Shaping a nanobody against an acyl carrier protein

The starting design was a 122-residue nanobody that sat against a largely helical face of its target, an acyl carrier protein from Bacteroidota.

Target sequence: MNEERYHQLRDIIQIYLPEDVSVTDISKESHFTNELNINSAHLVDIVLDVEDAFDIMLENEDMEQMQTVGDALDIIETKLAKK

Starting nanobody: EVQVVESGGGLVQPGGSLRLSCAASGFSFSFEDFLLGWYRQAPGNQHERVAIISGTGKTRYPDSVKGRFTISRDNAKNTGYLQMNSLKSEDTAVYYCATSLLTAGRLRSDYWGQGTQVTVSS

Predicted structure:
Amino acid sequence: MNEERYHQLRDIIQIYLPEDVSVTDISKESHFTNELNINSAHLVDIVLDVEDAFDIMLENEDMEQMQTVGDALDIIETKLAKK
Amino acid sequence: EVQVVESGGGLVQPGGSLRLSCAASGFSFSFEDFLLGWYRQAPGNQHERVAIISGTGKTRYPDSVKGRFTISRDNAKNTGYLQMNSLKSEDTAVYYCATSLLTAGRLRSDYWGQGTQVTVSS
Repeated sequence: MNEERYHQLRDIIQIYLPEDVSVTDISKESHFTNELNINSAHLVDIVLDVEDAFDIMLENEDMEQMQTVGDALDIIETKLAKK
Repeated sequence: EVQVVESGGGLVQPGGSLRLSCAASGFSFSFEDFLLGWYRQAPGNQHERVAIISGTGKTRYPDSVKGRFTISRDNAKNTGYLQMNSLKSEDTAVYYCATSLLTAGRLRSDYWGQGTQVTVSS
């Protein structure tokens, strides 16, 4: 797992965190909805910001696998390897 | 059950404009919870995503259409739009609207329309 890519992803996620959740609470095991309290509309926005930041396209199959921050990192790394 | 219907296609000269509409119905969730996308397929090619918009209004476009196409949505009317300007012959394709719901970290299902033909020819 690339530490630089994790940092970039965390910076994106922190934009959408509710006020009572700190960026320091984020880990690779964090669930977007259950632990970070990110709603579905914001999760879609995270997907779009990730596509823009990493210049990749996420498919429906990829998004179906995204439950945790670690899942998102794995998907991002896979898409970057195929560029 | 969710239904998606495209309209607004037609024949237009190079440099012209068209506005496509995507009417969606049958949701048990608010339309703003859906990711809305426009795709196109020319004969012999795979689908190409040409625009995507989130419920909050964030958009992305590939370089091939950036600056010429604008996606928008009217959540109150459950409708999405694709404004296509400065059309070129290579934009000729069947255009499809698709909606996707992302819940609990999982995208549930895509709902696709049957497509609307756009032909750019002098």

Numbering runs sequentially along each chain, not by an antibody scheme. The binder's L35 in CDR1, I52 in CDR2 and L102 in CDR3 covered a hydrophobic patch formed by target L43, V44 and L48. Beside it, binder S54, T56, K58 and R60 in CDR2, along with framework R49, met an acidic stretch made of target D45, D49, E51 and D52. CDR3 also reached target N60 and E64. All structures and outcomes here came from computational prediction, and none was measured in a laboratory.

The first candidate combined D33L in CDR1 with K58R in CDR2, and the modelled interaction got weaker. Binder D33 had only grazed target S40, whereas K58 had lain against D45 and formed a salt bridge with D49. The variant could not be placed reliably, so neither substitution could be singled out. The starting design remained the current lead.

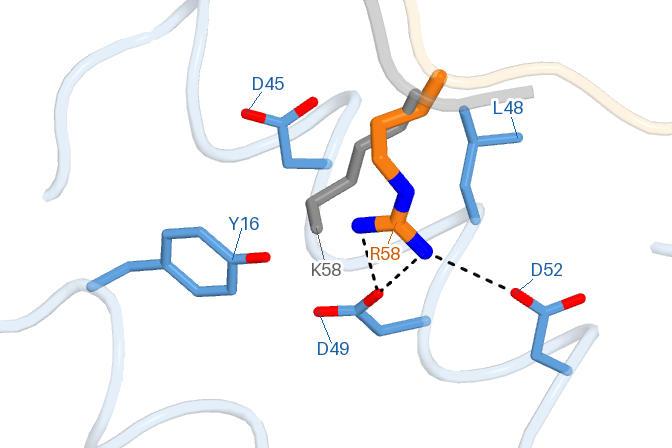
K58R near target D45, L48 and D49, with the old side chain gray, the new one orange and target residues blue. Here and below, any dashes link polar atoms that lie close in one sampled model; only those that persist from model to model count as bonds in the text.

L107I, in CDR3, left the predicted strength about the same. Leucine had rested on target E64, while isoleucine found no lasting partner, which suggested that this contact was worth little. The substitution was not kept.

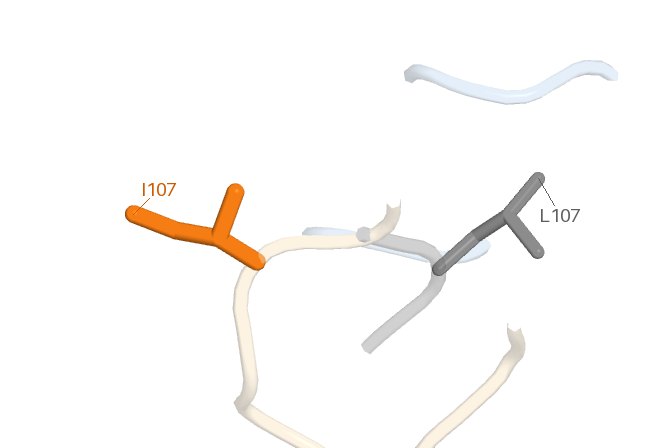
L107I, with the old binder laid onto the new pose and no target residue near enough to draw.

With L102I, also in CDR3, the modelled interaction was essentially unchanged. The side chain traded target L43 for S40 and still touched V44, so either isomer seemed able to serve here. The current lead stayed as it was.

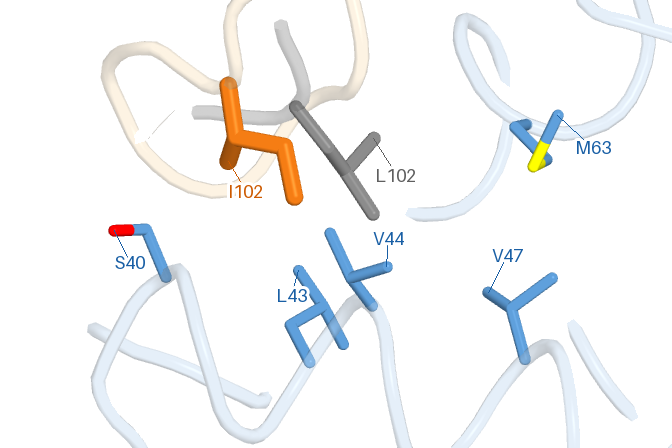
L102I beside target S40, L43 and V44.

L35A in CDR1 made the modelled interaction stronger. Leucine had touched target V44 and L48, and alanine kept only V44. Binder K58 now reached L48, R60 gained a hydrogen bond to the backbone of target E51, and S109 replaced D110 as the hydrogen-bond partner of target N60. A smaller side chain may have let the surrounding residues settle more favorably. This candidate became the current lead.

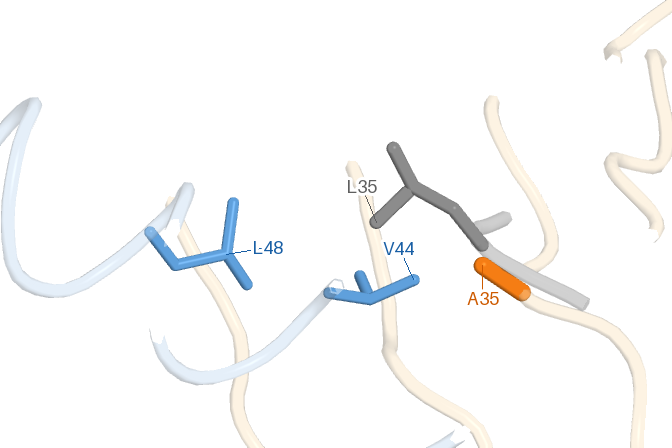
L35A facing target V44 and L48.

The next candidate added L102I and L107I together, and predicted binding strengthened. Binder position 102 kept target S40 and gave up L43, while position 107, which in the current lead touched only M63, spread across L43, V44 and M63. Binder S109 exchanged its bond to target N60 for a backbone hydrogen bond with E64, and R60 lost its bond to the E51 backbone. Each substitution had been neutral in the starting design, so the gain may have depended on their pairing, on A35, or on both. The two were carried forward.

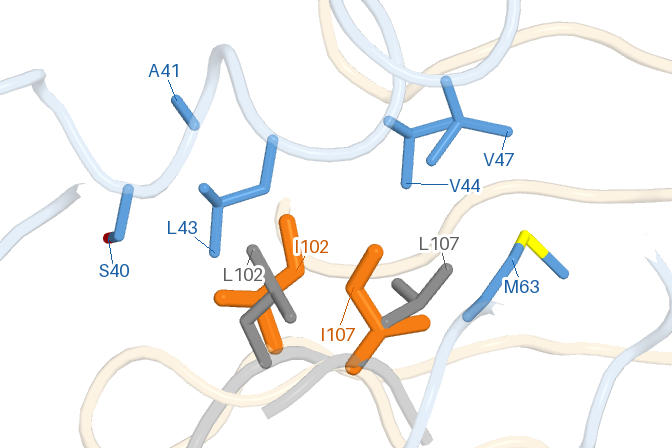
L102I and L107I among target S40, L43, V44 and M63.

K58W in CDR2 left the modelled interaction far weaker. Lysine had laid its flexible chain along target D45 and L48 and paired its charge with D49. Tryptophan is bulky and neutral, which plausibly explains why no dependable binding arrangement emerged. It was discarded.

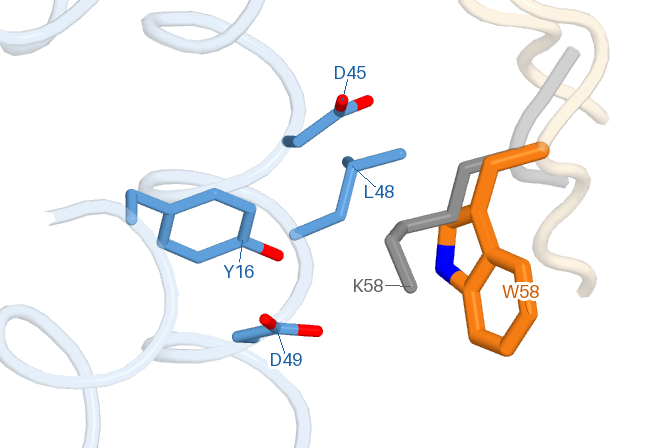
K58W laid onto the earlier design's pose, near target D45, L48 and D49.

After I107A in CDR3, the computed interaction was weaker. Alanine held none of isoleucine's contacts with target L43, V44 and M63, probably because a methyl group could not reach them. Binder I102 moved from target S40 to M63 and A104 met T33, but this apparently did not compensate, and I107 stayed.

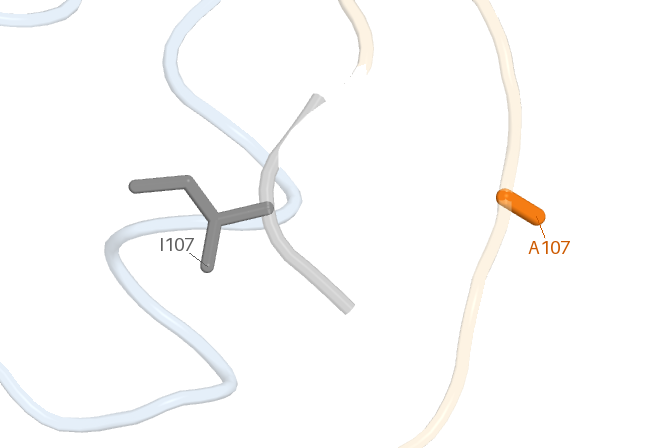
I107A, with the old binder superimposed on the new pose and no target residue within drawing range.

Pairing A35I in CDR1 with S100A in CDR3 weakened predicted binding. Isoleucine touched target V44 just as alanine had, and position 100 lost only a marginal contact with N60. Elsewhere, binder S54 left target V44, I107 left L43, and S109 lost its bond with E64. Renewed bulk at position 35 would fit the earlier result with leucine, although the substitutions were not separated. Neither was kept.

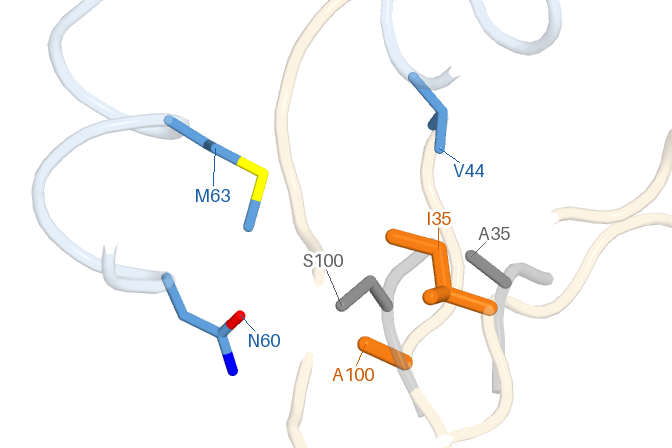
A35I and S100A with target V44, N60 and M63.

I107Q gave a weaker modelled interaction than the current lead. Glutamine made no stable contact where isoleucine had covered target L43, V44 and M63. The binder shifted, bringing its I102 onto target M63 and its R108 onto E64. Glutamine has the length that alanine lacks, so the patch seemed to need nonpolar character as well as reach. The candidate was set aside.

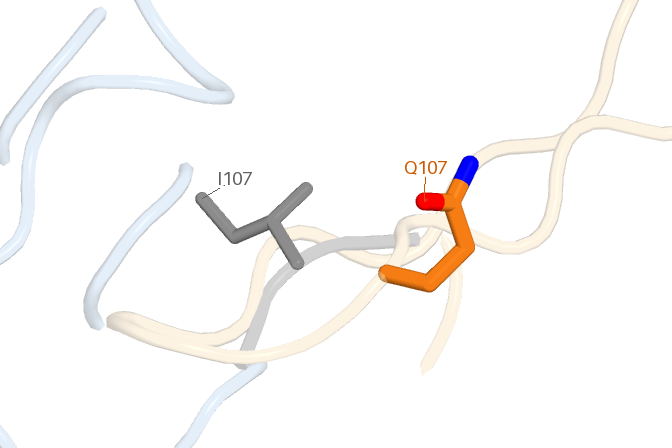
I107Q, with the old binder overlaid on the new pose and no target residue close enough to show.

Predicted binding became far weaker with R60F in CDR2. Arginine had lain across target L48, E51 and D52 and formed a salt bridge with E51. A phenyl ring offers these carboxylates neither charge nor hydrogen-bond donors, a likely reason that the variant had no well-defined placement. R60 was retained.

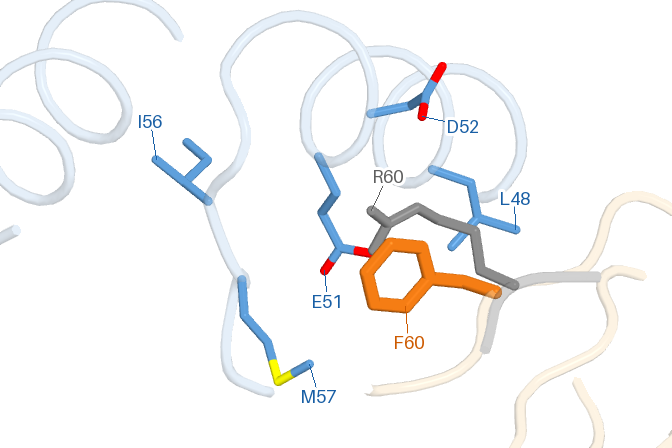
R60F near target L48, E51 and D52.

S109E, in CDR3, weakened the computed interaction. Serine had touched target N60 and made a backbone hydrogen bond with E64. Glutamate held neither contact, and binder I107 slipped off target L43. Repulsion from E64 was a reasonable explanation, and the current lead stood.

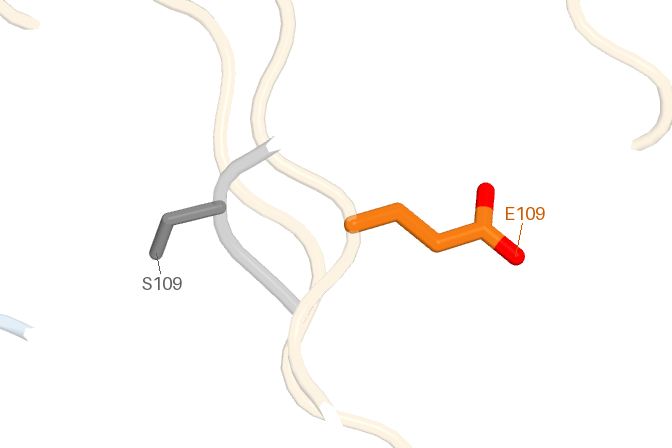
S109E, with the old binder laid onto the new pose and no target residue near enough to appear.

A candidate carrying A35M in CDR1 and S54H in CDR2 was predicted to bind far more weakly. Both original side chains were small and sat against target V44, and serine also donated a hydrogen bond to D45. The larger pair may have crowded this spot, but with no trustworthy pose their effects could not be separated. Both were dropped.

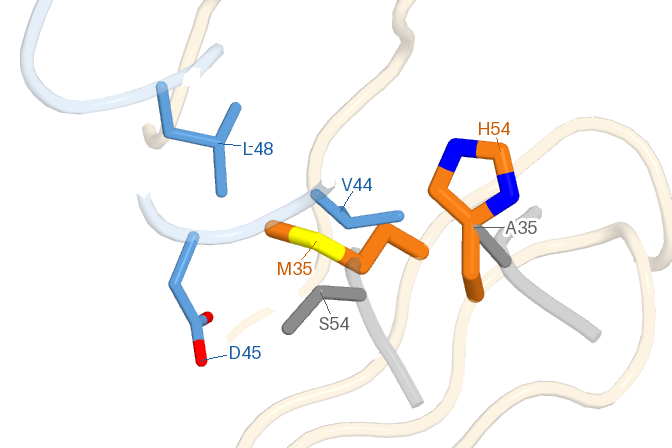
A35M and S54H around target V44, D45 and L48.

S54N alone made the modelled interaction far weaker. Asparagine can form hydrogen bonds too, yet the binder no longer docked convincingly. The space beside target V44 and D45 seemed to suit serine's short side chain and hydroxyl in particular, and serine stayed.

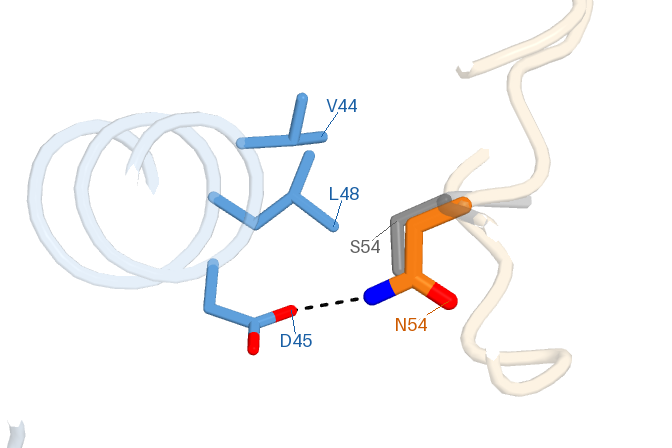
S54N next to target V44, D45 and L48.

With K58N in CDR2, predicted binding weakened. Asparagine hydrogen-bonded to target D45 but lost lysine's contact with L48 and its salt bridge with D49. Binder R60 switched its salt bridge from target E51 to D49, and framework Y39 bonded to target N60. As with tryptophan, removing the positive charge appeared costly, and K58 was retained.

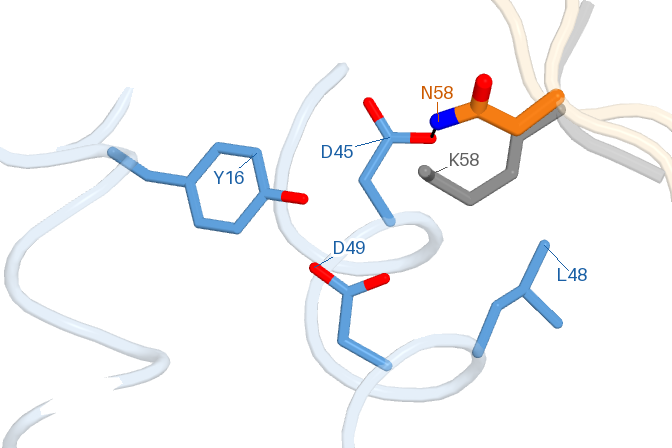
K58N with target Y16, D45, L48 and D49.

R106F in CDR3 produced a far weaker computed interaction. Arginine had hydrogen-bonded to the backbone of target E64 and leaned on Q67. Phenylalanine instead lodged among target F32, L43, V47, M63 and M66, the pose moved, and binder I107 lost L43 and M63. The ring may have competed with I107 for the same surface, so that new hydrophobic contacts came at the expense of a better arrangement. It was not adopted.

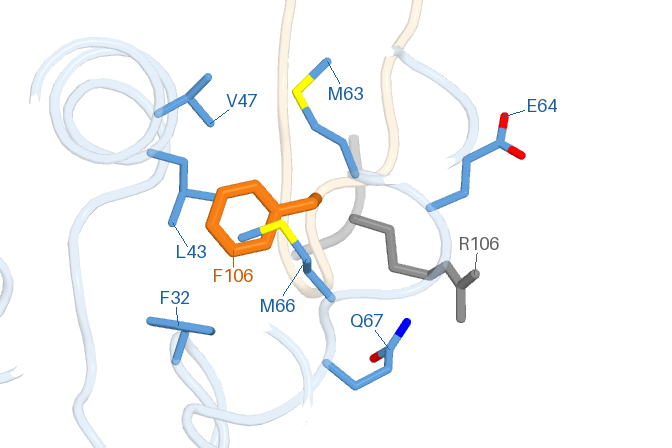
R106F among target F32, L43, V47, M63, E64, M66 and Q67.

Combining I102L and R106Y in CDR3 made the modelled interaction weaker. Position 102 moved from target S40 to V44. Tyrosine touched target E64 and hydrogen-bonded to Q67 but lacked arginine's bond to the backbone. Binder I107 also lost target L43, and S109 its bond with E64. Either substitution could have unsettled the loop, and neither was carried forward.

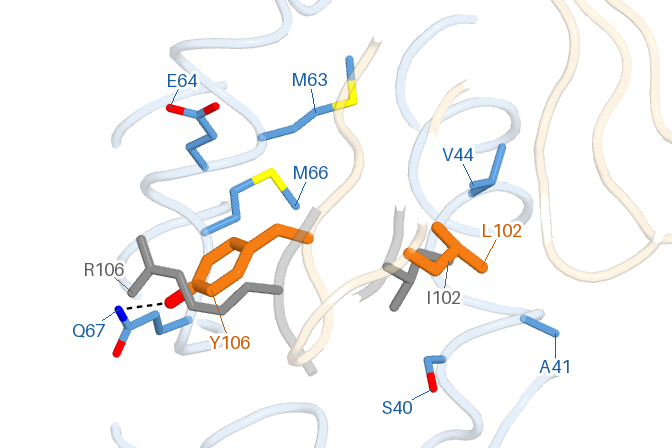
I102L and R106Y near target S40, V44, E64 and Q67.

D110P in CDR3 made predicted binding far stronger. Aspartate had held a negative charge close to target E64. Proline removed that charge and rested on target N60, which also gained a hydrogen bond from binder Y39, although the backbone bond between binder S109 and target E64 was lost. Relief of repulsion probably helped, and proline may also have stiffened the loop in a useful shape. This candidate became the current lead.

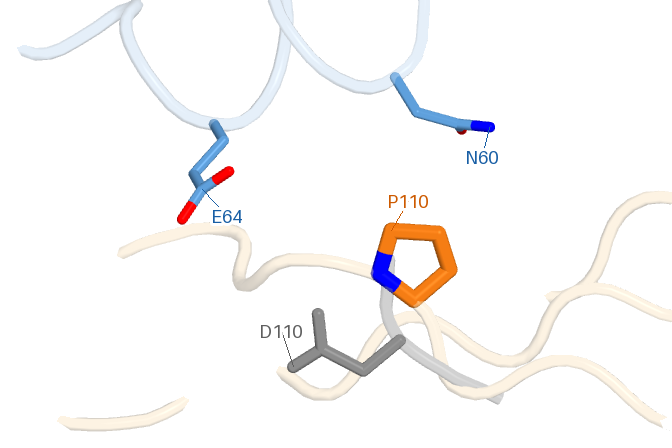
D110P beside target N60 and E64.

The modelled interaction became far weaker with T56D in CDR2. Threonine had touched target A41 and D45 and donated a hydrogen bond to D45. Aspartate put one carboxylate beside another, presumably turning an attraction into a repulsion. T56 was kept.

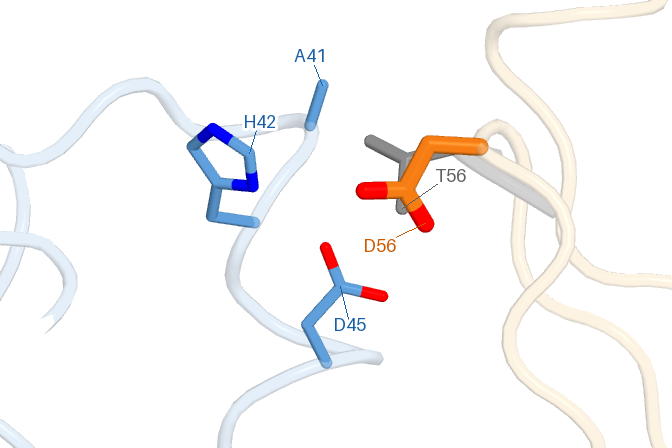
T56D facing target A41, H42 and D45.

I107F in CDR3 greatly weakened predicted binding. Phenylalanine kept isoleucine's contacts with target L43, V44 and M63 and added V47, so the contacts alone did not explain the result. The large, flat ring may have fitted the surface less comfortably. The current lead was unchanged.

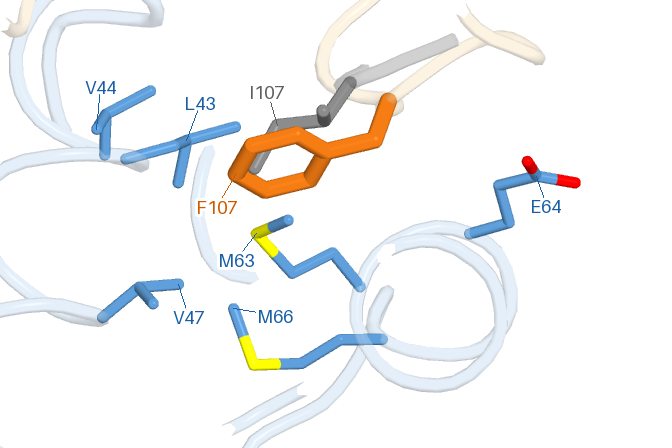
I107F against target L43, V44, V47 and M63.

The best design overall carried L35A, L102I, L107I and D110P. Its interface was predicted with confidence, and its modelled interaction was far stronger than that of the starting design.

Final nanobody: EVQVVESGGGLVQPGGSLRLSCAASGFSFSFEDFALGWYRQAPGNQHERVAIISGTGKTRYPDSVKGRFTISRDNAKNTGYLQMNSLKSEDTAVYYCATSLITAGRIRSPYWGQGTQVTVSS

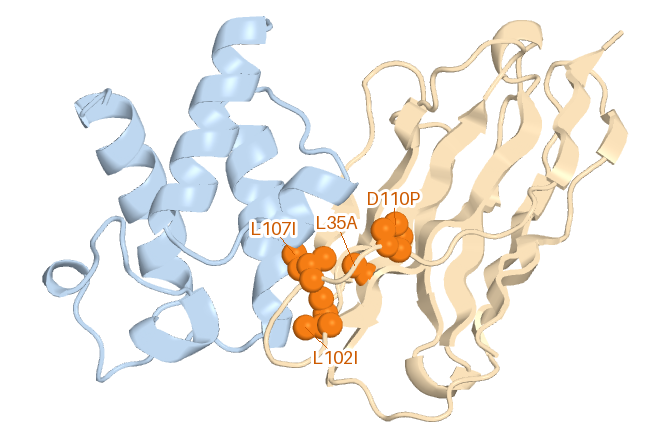
The final complex, with the target pale blue, the binder pale orange and side chains that differ from the start as orange spheres.

Against this target, the predictions favored a binder that met the acidic stretch with positive charges and small hydrogen-bond donors. Binder K58 paired with target D49, R60 with E51 and D52, and R49 with E51, while the hydroxyls of S54 and T56 served D45. Over the hydrophobic surface of target L43, V44, L48 and M63, they favored aliphatic side chains of the right size: a small alanine at binder position 35 and isoleucine at 107, flanked by I52 and I102. Near target N60, E64 and Q67, they preferred arginine at binder position 106, serine at 109 and proline at 110. They disfavored acidic side chains near target D45 or E64, neutral replacements for binder K58 or R60, added bulk at 35 or 54, a shortened or polar side chain at 107, and aromatic rings at 106 or 107, even when a ring touched more of the target.